# Mutating a minibinder against a Patulibacter protein

The target is an unannotated Patulibacter protein, possibly a single domain of it: MPLARSTLSLVKTGVRPREFELREDGRALGSLRLGPGRAPAEATVGHRSWTLTPGACRSSVDALAADGGVGAALRAGHITLAGDRRPFATWRRNRTVGACAELAADGSTATLRIRRRTAPGLDVSIDGDLLERELLVLLAGYDLLR

The starting minibinder: GYSLKERENMAISEYLAGLIFASDPDEAYKRTKSYAKKEGFSKEAFEIIDIIMKAVEKNDAEALKKLALKVGNKSVKDKLYILAKLLESQ

A model of the two together, with the target as the first chain:
């Protein structure tokens, strides 16, 4: 069975505040709006939204749902999903060489890769079935763009 | 090496590139102003940097287009128009 492949992009749509639209095949799926400095960011996918809050250390981010629950968290290169403290994925970034980054889900072949676009924004490819893929793209994108 | 005018245009072009792509606009402004002060840039260069900052702050694409008509450097002019288009799409 070949792995499913999805191609998405984060397209810059705002300068102040910095804003990006998540697109797949030209369709808008969601958005990411960054606050100034270390202020929280807003991520949306359809009717769902999260506040992306930097943690005490610069390598941590929580994605907090409107009800206050943690939808996802990034801690020291590890990602966890809602209600499960076990690591879901590893996250590695390289801001110095073309802004390349990779998310590899634990216990599966699913991967998410991000690279800088030639136009303002980021290109994203996802191989396999990745849980909460849109939220993870917005979280990973935030980590690269902040 | 590069002349003062060339260094001014390079710095302004880099400021604009940052605004276009991904830089935090407040950090980009601070960084550019600090470099301009350190390098002894002309009053004209500081005015251009401040016009760009104010245009972004006020979402004023027309201010960028008017500035673009006055600048001679192609890289700066082109980026001013690109940034203006981004502001219009907000």

All structures and outcomes here are model predictions, untested by experiment.

1. What happens when the binder's leucine 86, in helix 5, is mutated to histidine? Result: The candidate is much less likely to bind, by the model, than the starting design, our first incumbent. Leu86 rests against the target's Val15, whereas the mutant cannot be placed reliably. A polar ring is probably a poor partner for valine's nonpolar side chain.

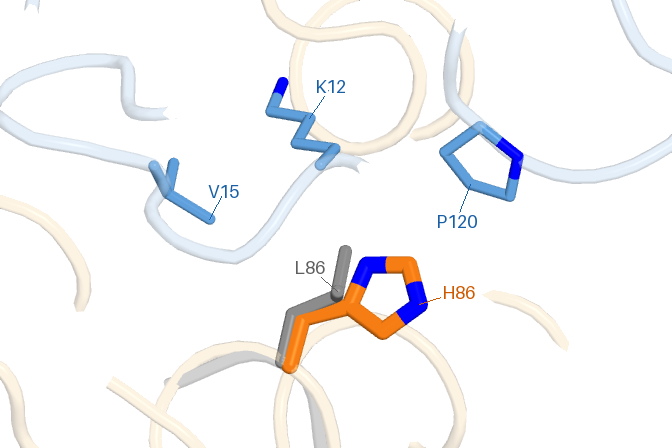
Leucine 86 to histidine, overlaid on the earlier pose, with the old side chain gray, the new one orange and target Lys12, Val15 and Pro120 blue. These views use one predicted model apiece and draw its polar contacts as dashes; only those that persist from model to model count as bonds in the text.

2. How does pairing isoleucine 20 to phenylalanine (helix 1) with serine 89 to glutamate (helix 5) fare? Result: It ranks lower. In the incumbent, Ile20 meets target Pro120 and makes a backbone hydrogen bond to Lys12, while Ser89 only grazes target Thr13. The candidate's placement is uncertain, and neither mutation can be blamed individually.

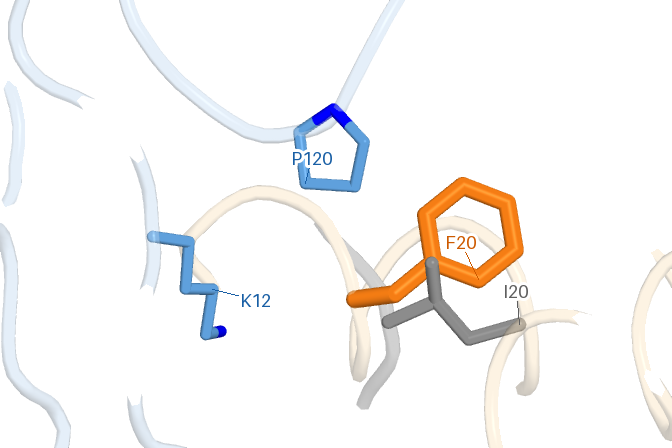
Isoleucine 20 to phenylalanine, with target Lys12 and Pro120.

3. What follows from changing leucine 87 to arginine in helix 5? Result: Predicted binding is far weaker. Like its neighbor, Leu87 lies against target Val15, and the model finds no dependable arrangement for the mutant. Arginine plausibly spoils a nonpolar contact while bringing positive charge toward the target's Arg16.

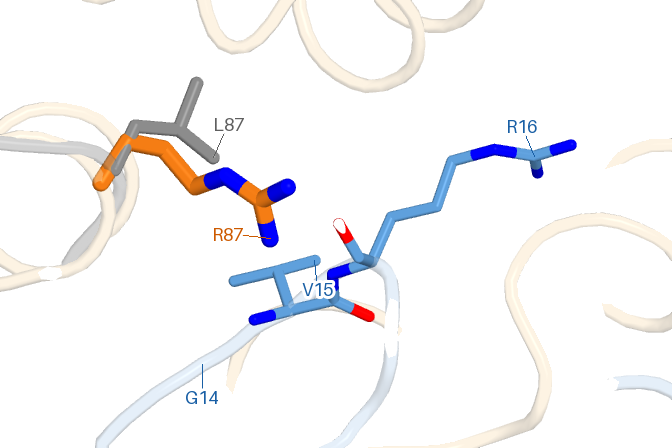
Leucine 87 to arginine, overlaid on the earlier pose, with target Gly14, Val15 and Arg16.

4. What is the effect of aspartate 24 to glutamate, in the loop after helix 1? Result: Expected affinity is about unchanged, and the incumbent stays. Asp24 forms a salt bridge with target Arg18 and a hydrogen bond to the backbone of Gly37. The longer glutamate instead leans on Arg18 and Pro36, and binder Met53 reaches target Arg16. These gains may offset the lost bonds.

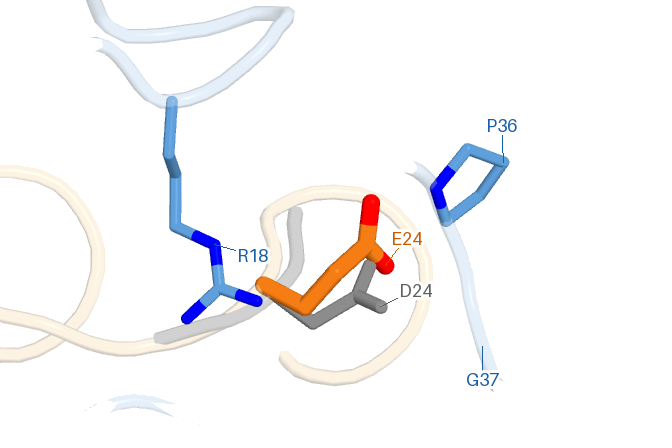
Aspartate 24 to glutamate, with target Arg18, Pro36 and Gly37.

5. How does aspartate 26 to tryptophan, in helix 2, compare? Result: This mutation is expected to reduce affinity sharply. Asp26 pairs with the positive charge of target Arg16, which a bulky, neutral tryptophan cannot do. The mutant has no trustworthy docked structure, so the lost salt bridge is only a likely explanation.

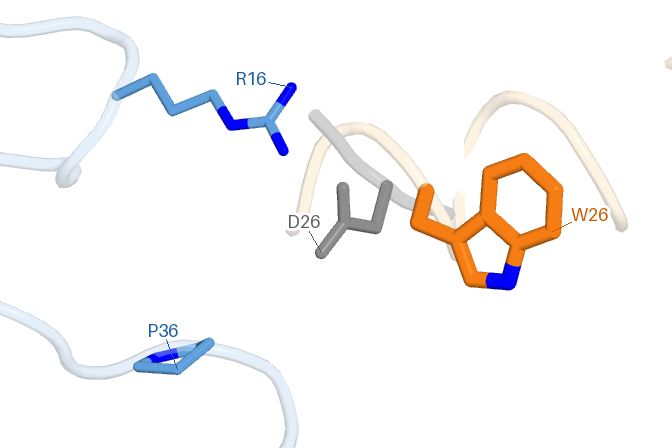
Aspartate 26 to tryptophan, with target Arg16 and Pro36.

6. What does leucine 19 to phenylalanine do in helix 1? Result: The candidate ranks level with the incumbent and is not kept. The backbone hydrogen bond to target Lys12 survives, the ring reaches target Val15, and binder Met53 meets target Arg16. Added contacts need not add predicted affinity.

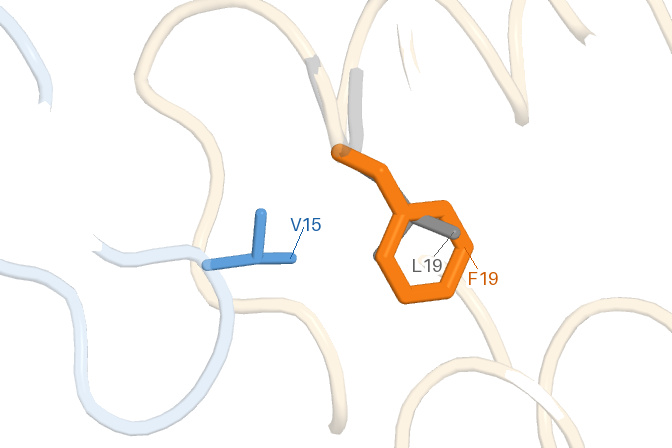
Leucine 19 to phenylalanine, with target Val15.

7. What comes of serine 23 to lysine, in the loop after helix 1, together with leucine 87 to phenylalanine? Result: By the model, binding becomes far less likely. Ser23 only brushes target Arg18, and Leu87 contacts target Val15. Lysine might be repelled by the arginine, or phenylalanine might fit badly, but with both changed and no reliable complex, the cause stays open.

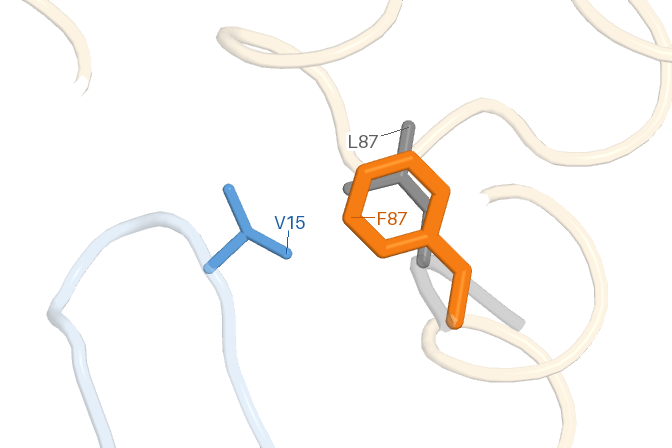
Leucine 87 to phenylalanine, with target Val15.

8. Where does glutamine 90 to phenylalanine, at the binder's C-terminus, leave the design? Result: It is predicted to bind more weakly. Gln90 sits against target Gly14 and hydrogen-bonds to the backbone of Val15. Phenylalanine's side chain cannot form such a bond, which may matter, though the mutant's position on the target is unresolved.

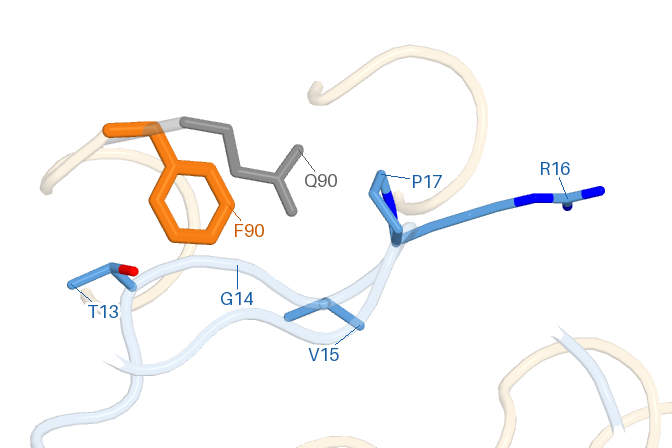
Glutamine 90 to phenylalanine, with target Thr13, Gly14, Val15, Arg16 and Pro17.

9. What happens with alanine 22 to asparagine, just after helix 1? Result: The candidate ranks higher and becomes the incumbent. Asn22 retains alanine's backbone hydrogen bond to target Arg18 and also reaches target Leu145. That extra reach seems to outweigh the loss of binder Ile20's backbone hydrogen bond to target Lys12.

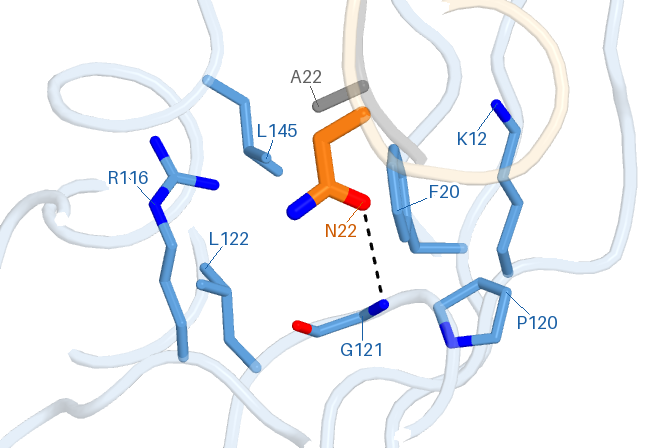
Alanine 22 to asparagine, with target Lys12, Phe20, Arg116, Pro120, Gly121, Leu122 and Leu145.

10. How do leucine 19 to isoleucine and phenylalanine 21 to tyrosine, both in helix 1, fare together? Result: The model finds binding about equally likely, so neither is carried forward. Both positions keep their backbone hydrogen bonds to target Lys12. Tyr21 preserves the ring's contacts with target Ala119 and Pro120, and adds both contact with Thr118 and a hydrogen bond to its backbone. Binder Gln90 also settles against target Val15. These additions bring no evident net benefit.

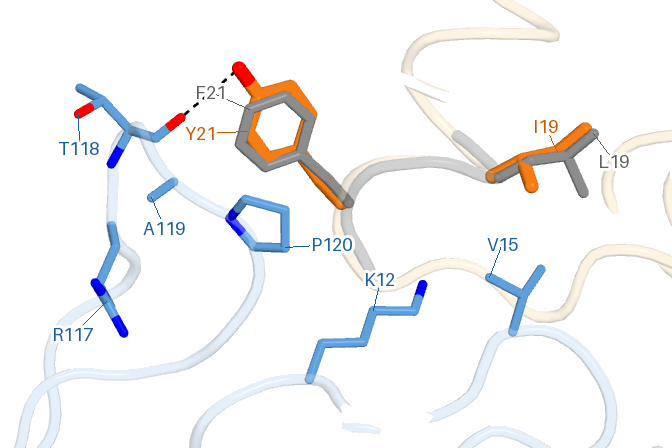
Phenylalanine 21 to tyrosine and leucine 19 to isoleucine, with target Lys12, Val15, Arg117, Thr118, Ala119 and Pro120.

11. What about phenylalanine 21 to aspartate combined with glutamine 90 to alanine? Result: The pair is expected to reduce affinity. Asp21 keeps the backbone bond to target Lys12 and gains a salt bridge with Arg116, but abandons Ala119 and Pro120. Ala90 loses glutamine's hold on target Gly14 and Val15, merely skimming Thr13. The new salt bridge apparently cannot cover the losses, whose separate costs are unknown.

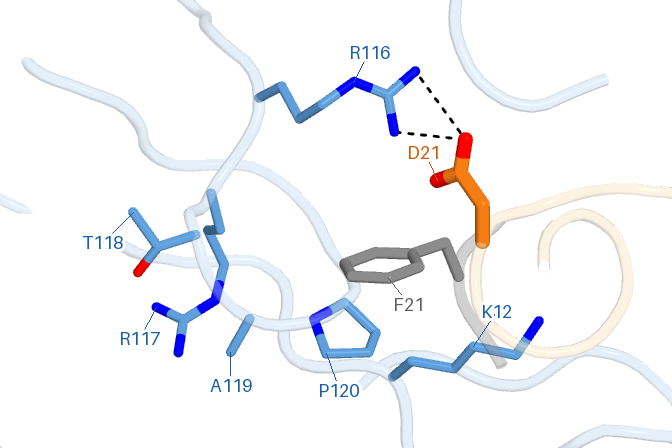
Phenylalanine 21 to aspartate, with target Lys12, Arg116, Arg117, Thr118, Ala119 and Pro120.

12. What is the effect of isoleucine 20 to leucine? Result: This candidate is predicted to bind much more tightly and takes over as incumbent, retaining Asn22. Ile20 had been making only glancing contact with target Lys12 and Pro120, whereas Leu20 sits properly against Pro120. Binder Phe21 shifts from target Ala119 and Pro120 to Arg116, Leu122 and Leu145, while binder Leu19 loses its backbone bond to Lys12. Moving the side chain's branch point probably lets the neighboring ring find a better hydrophobic seat.

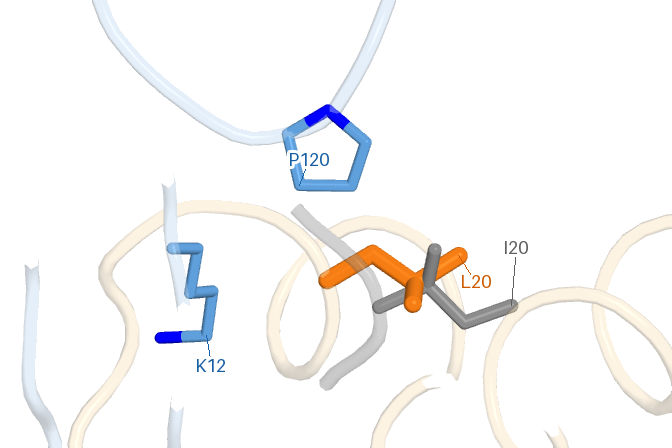
Isoleucine 20 to leucine, with target Lys12 and Pro120.

13. How does aspartate 24 to arginine compare? Result: It ranks far below the incumbent. The hydrogen bond to target Gly37's backbone persists, but Arg24 presses its positive charge close to target Arg18. Binder Asn22 gains a hydrogen bond to Arg18, and binder Pro25 trades Arg18 for Val15. Since glutamate was tolerated here, charge repulsion is a likelier cause than extra length alone.

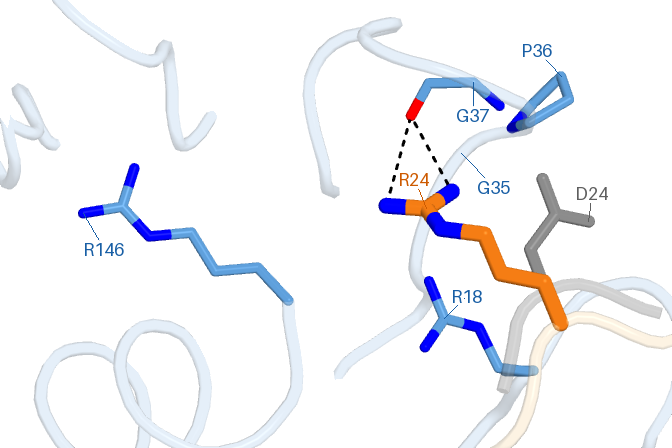
Aspartate 24 to arginine, with target Arg18, Gly35, Pro36, Gly37 and Arg146.

14. What follows from leucine 19 to methionine? Result: Expected affinity drops steeply. Leu19 now only grazes target Lys12 and Val15. Met19 restores the backbone bond to Lys12, and binder Met53 meets target Arg16. However, binder Leu20 leaves target Pro120, and Phe21 retreats from Leu122 and Leu145 to Ala119 and Pro120. Undoing the Leu20 arrangement may explain the cost, since the tolerated phenylalanine and isoleucine were tried before that arrangement existed.

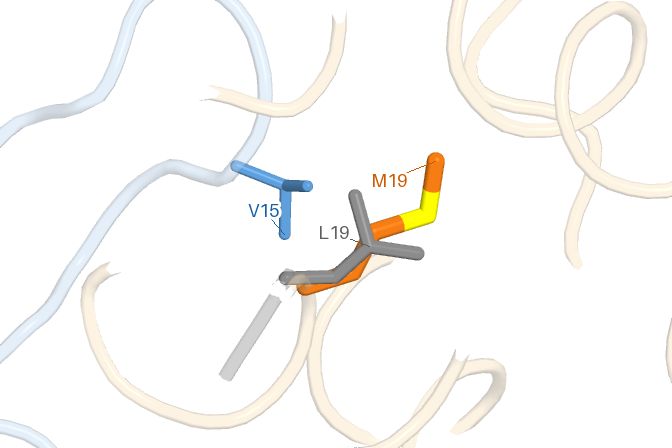
Leucine 19 to methionine, with target Val15.

15. What does phenylalanine 21 to lysine do? Result: The model considers binding much less likely. Lys21 keeps the backbone bond to target Lys12 but loses the ring's contacts with Arg116, Leu122 and Leu145. Binder Leu20 also leaves target Pro120, although binder Val56 gains contact with target Arg16. Alongside the tyrosine and aspartate candidates, this suggests that the site favors an aromatic ring over either charge.

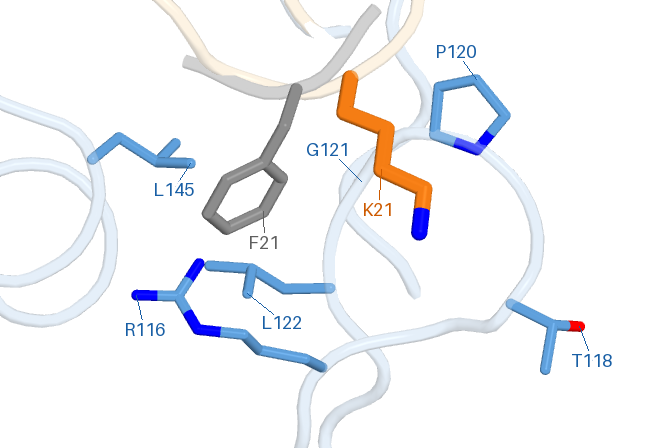
Phenylalanine 21 to lysine, with target Arg116, Thr118, Pro120, Gly121, Leu122 and Leu145.

16. How does lysine 30 to glutamine (helix 2) with methionine 53 to tyrosine (helix 3) fare? Result: The pair is expected to enhance affinity and is kept. Neither Lys30 nor Gln30 makes lasting contact with the target. Met53 has none in the incumbent either, and Tyr53 only brushes target Arg16. The contacts do not explain the gain, and neither mutation can be credited alone.

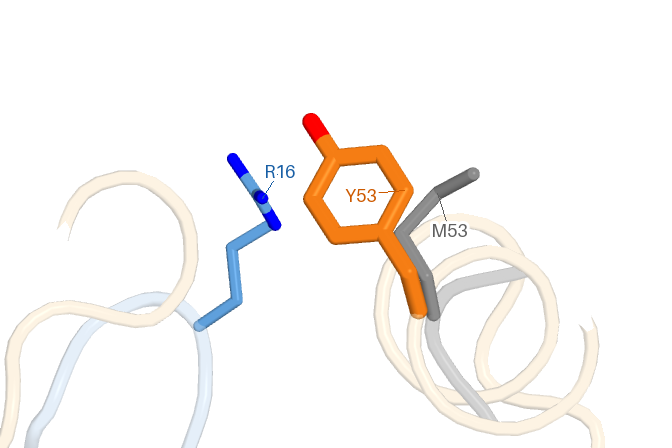
Methionine 53 to tyrosine, with target Arg16.

The best design carries Leu20, Asn22, Gln30 and Tyr53, ranks far above the start, and has a confidently predicted interface.

Its sequence: GYSLKERENMAISEYLAGLLFNSDPDEAYQRTKSYAKKEGFSKEAFEIIDIIYKAVEKNDAEALKKLALKVGNKSVKDKLYILAKLLESQ

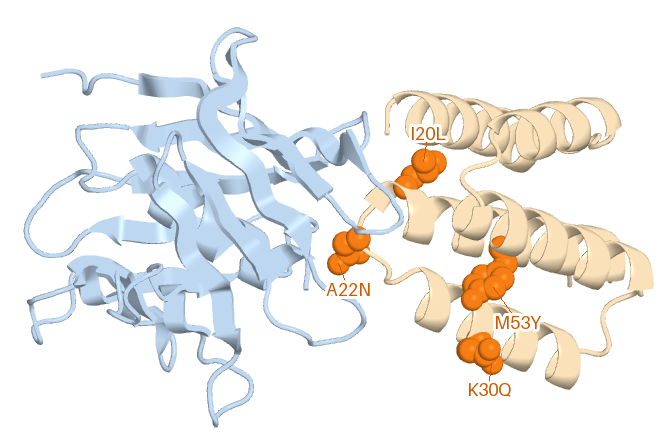
The final complex, with the target pale blue, the binder pale orange and side chains that differ from the start as orange spheres.

For this target, the predictions favor hydrophobic contact at two patches. At one, binder Leu20 and Ile82 meet target Pro120, while the ring of Phe21 lies against Arg116, Leu122 and Leu145. At the other, binder Pro25, Val56 and Leu86 gather around target Val15. Leucine is also the safest choice at binder positions 19 and 87, although neither is a main contact in the final complex.

The favored polar contacts are binder Asp24 and Asp26 pairing with target Arg18 and Arg16, respectively, Asn22 bonding to Arg18 and the backbone of Leu145, and Gln90 bonding to the backbone of Val15. Gln30 and Tyr53 are supported only as a pair.

The predictions argue against arginine at binder positions 24 and 87, histidine at 86, lysine at 21, bulky rings in place of Asp26 or Gln90, and changes such as Met19 that draw Phe21 away from the target's two leucines.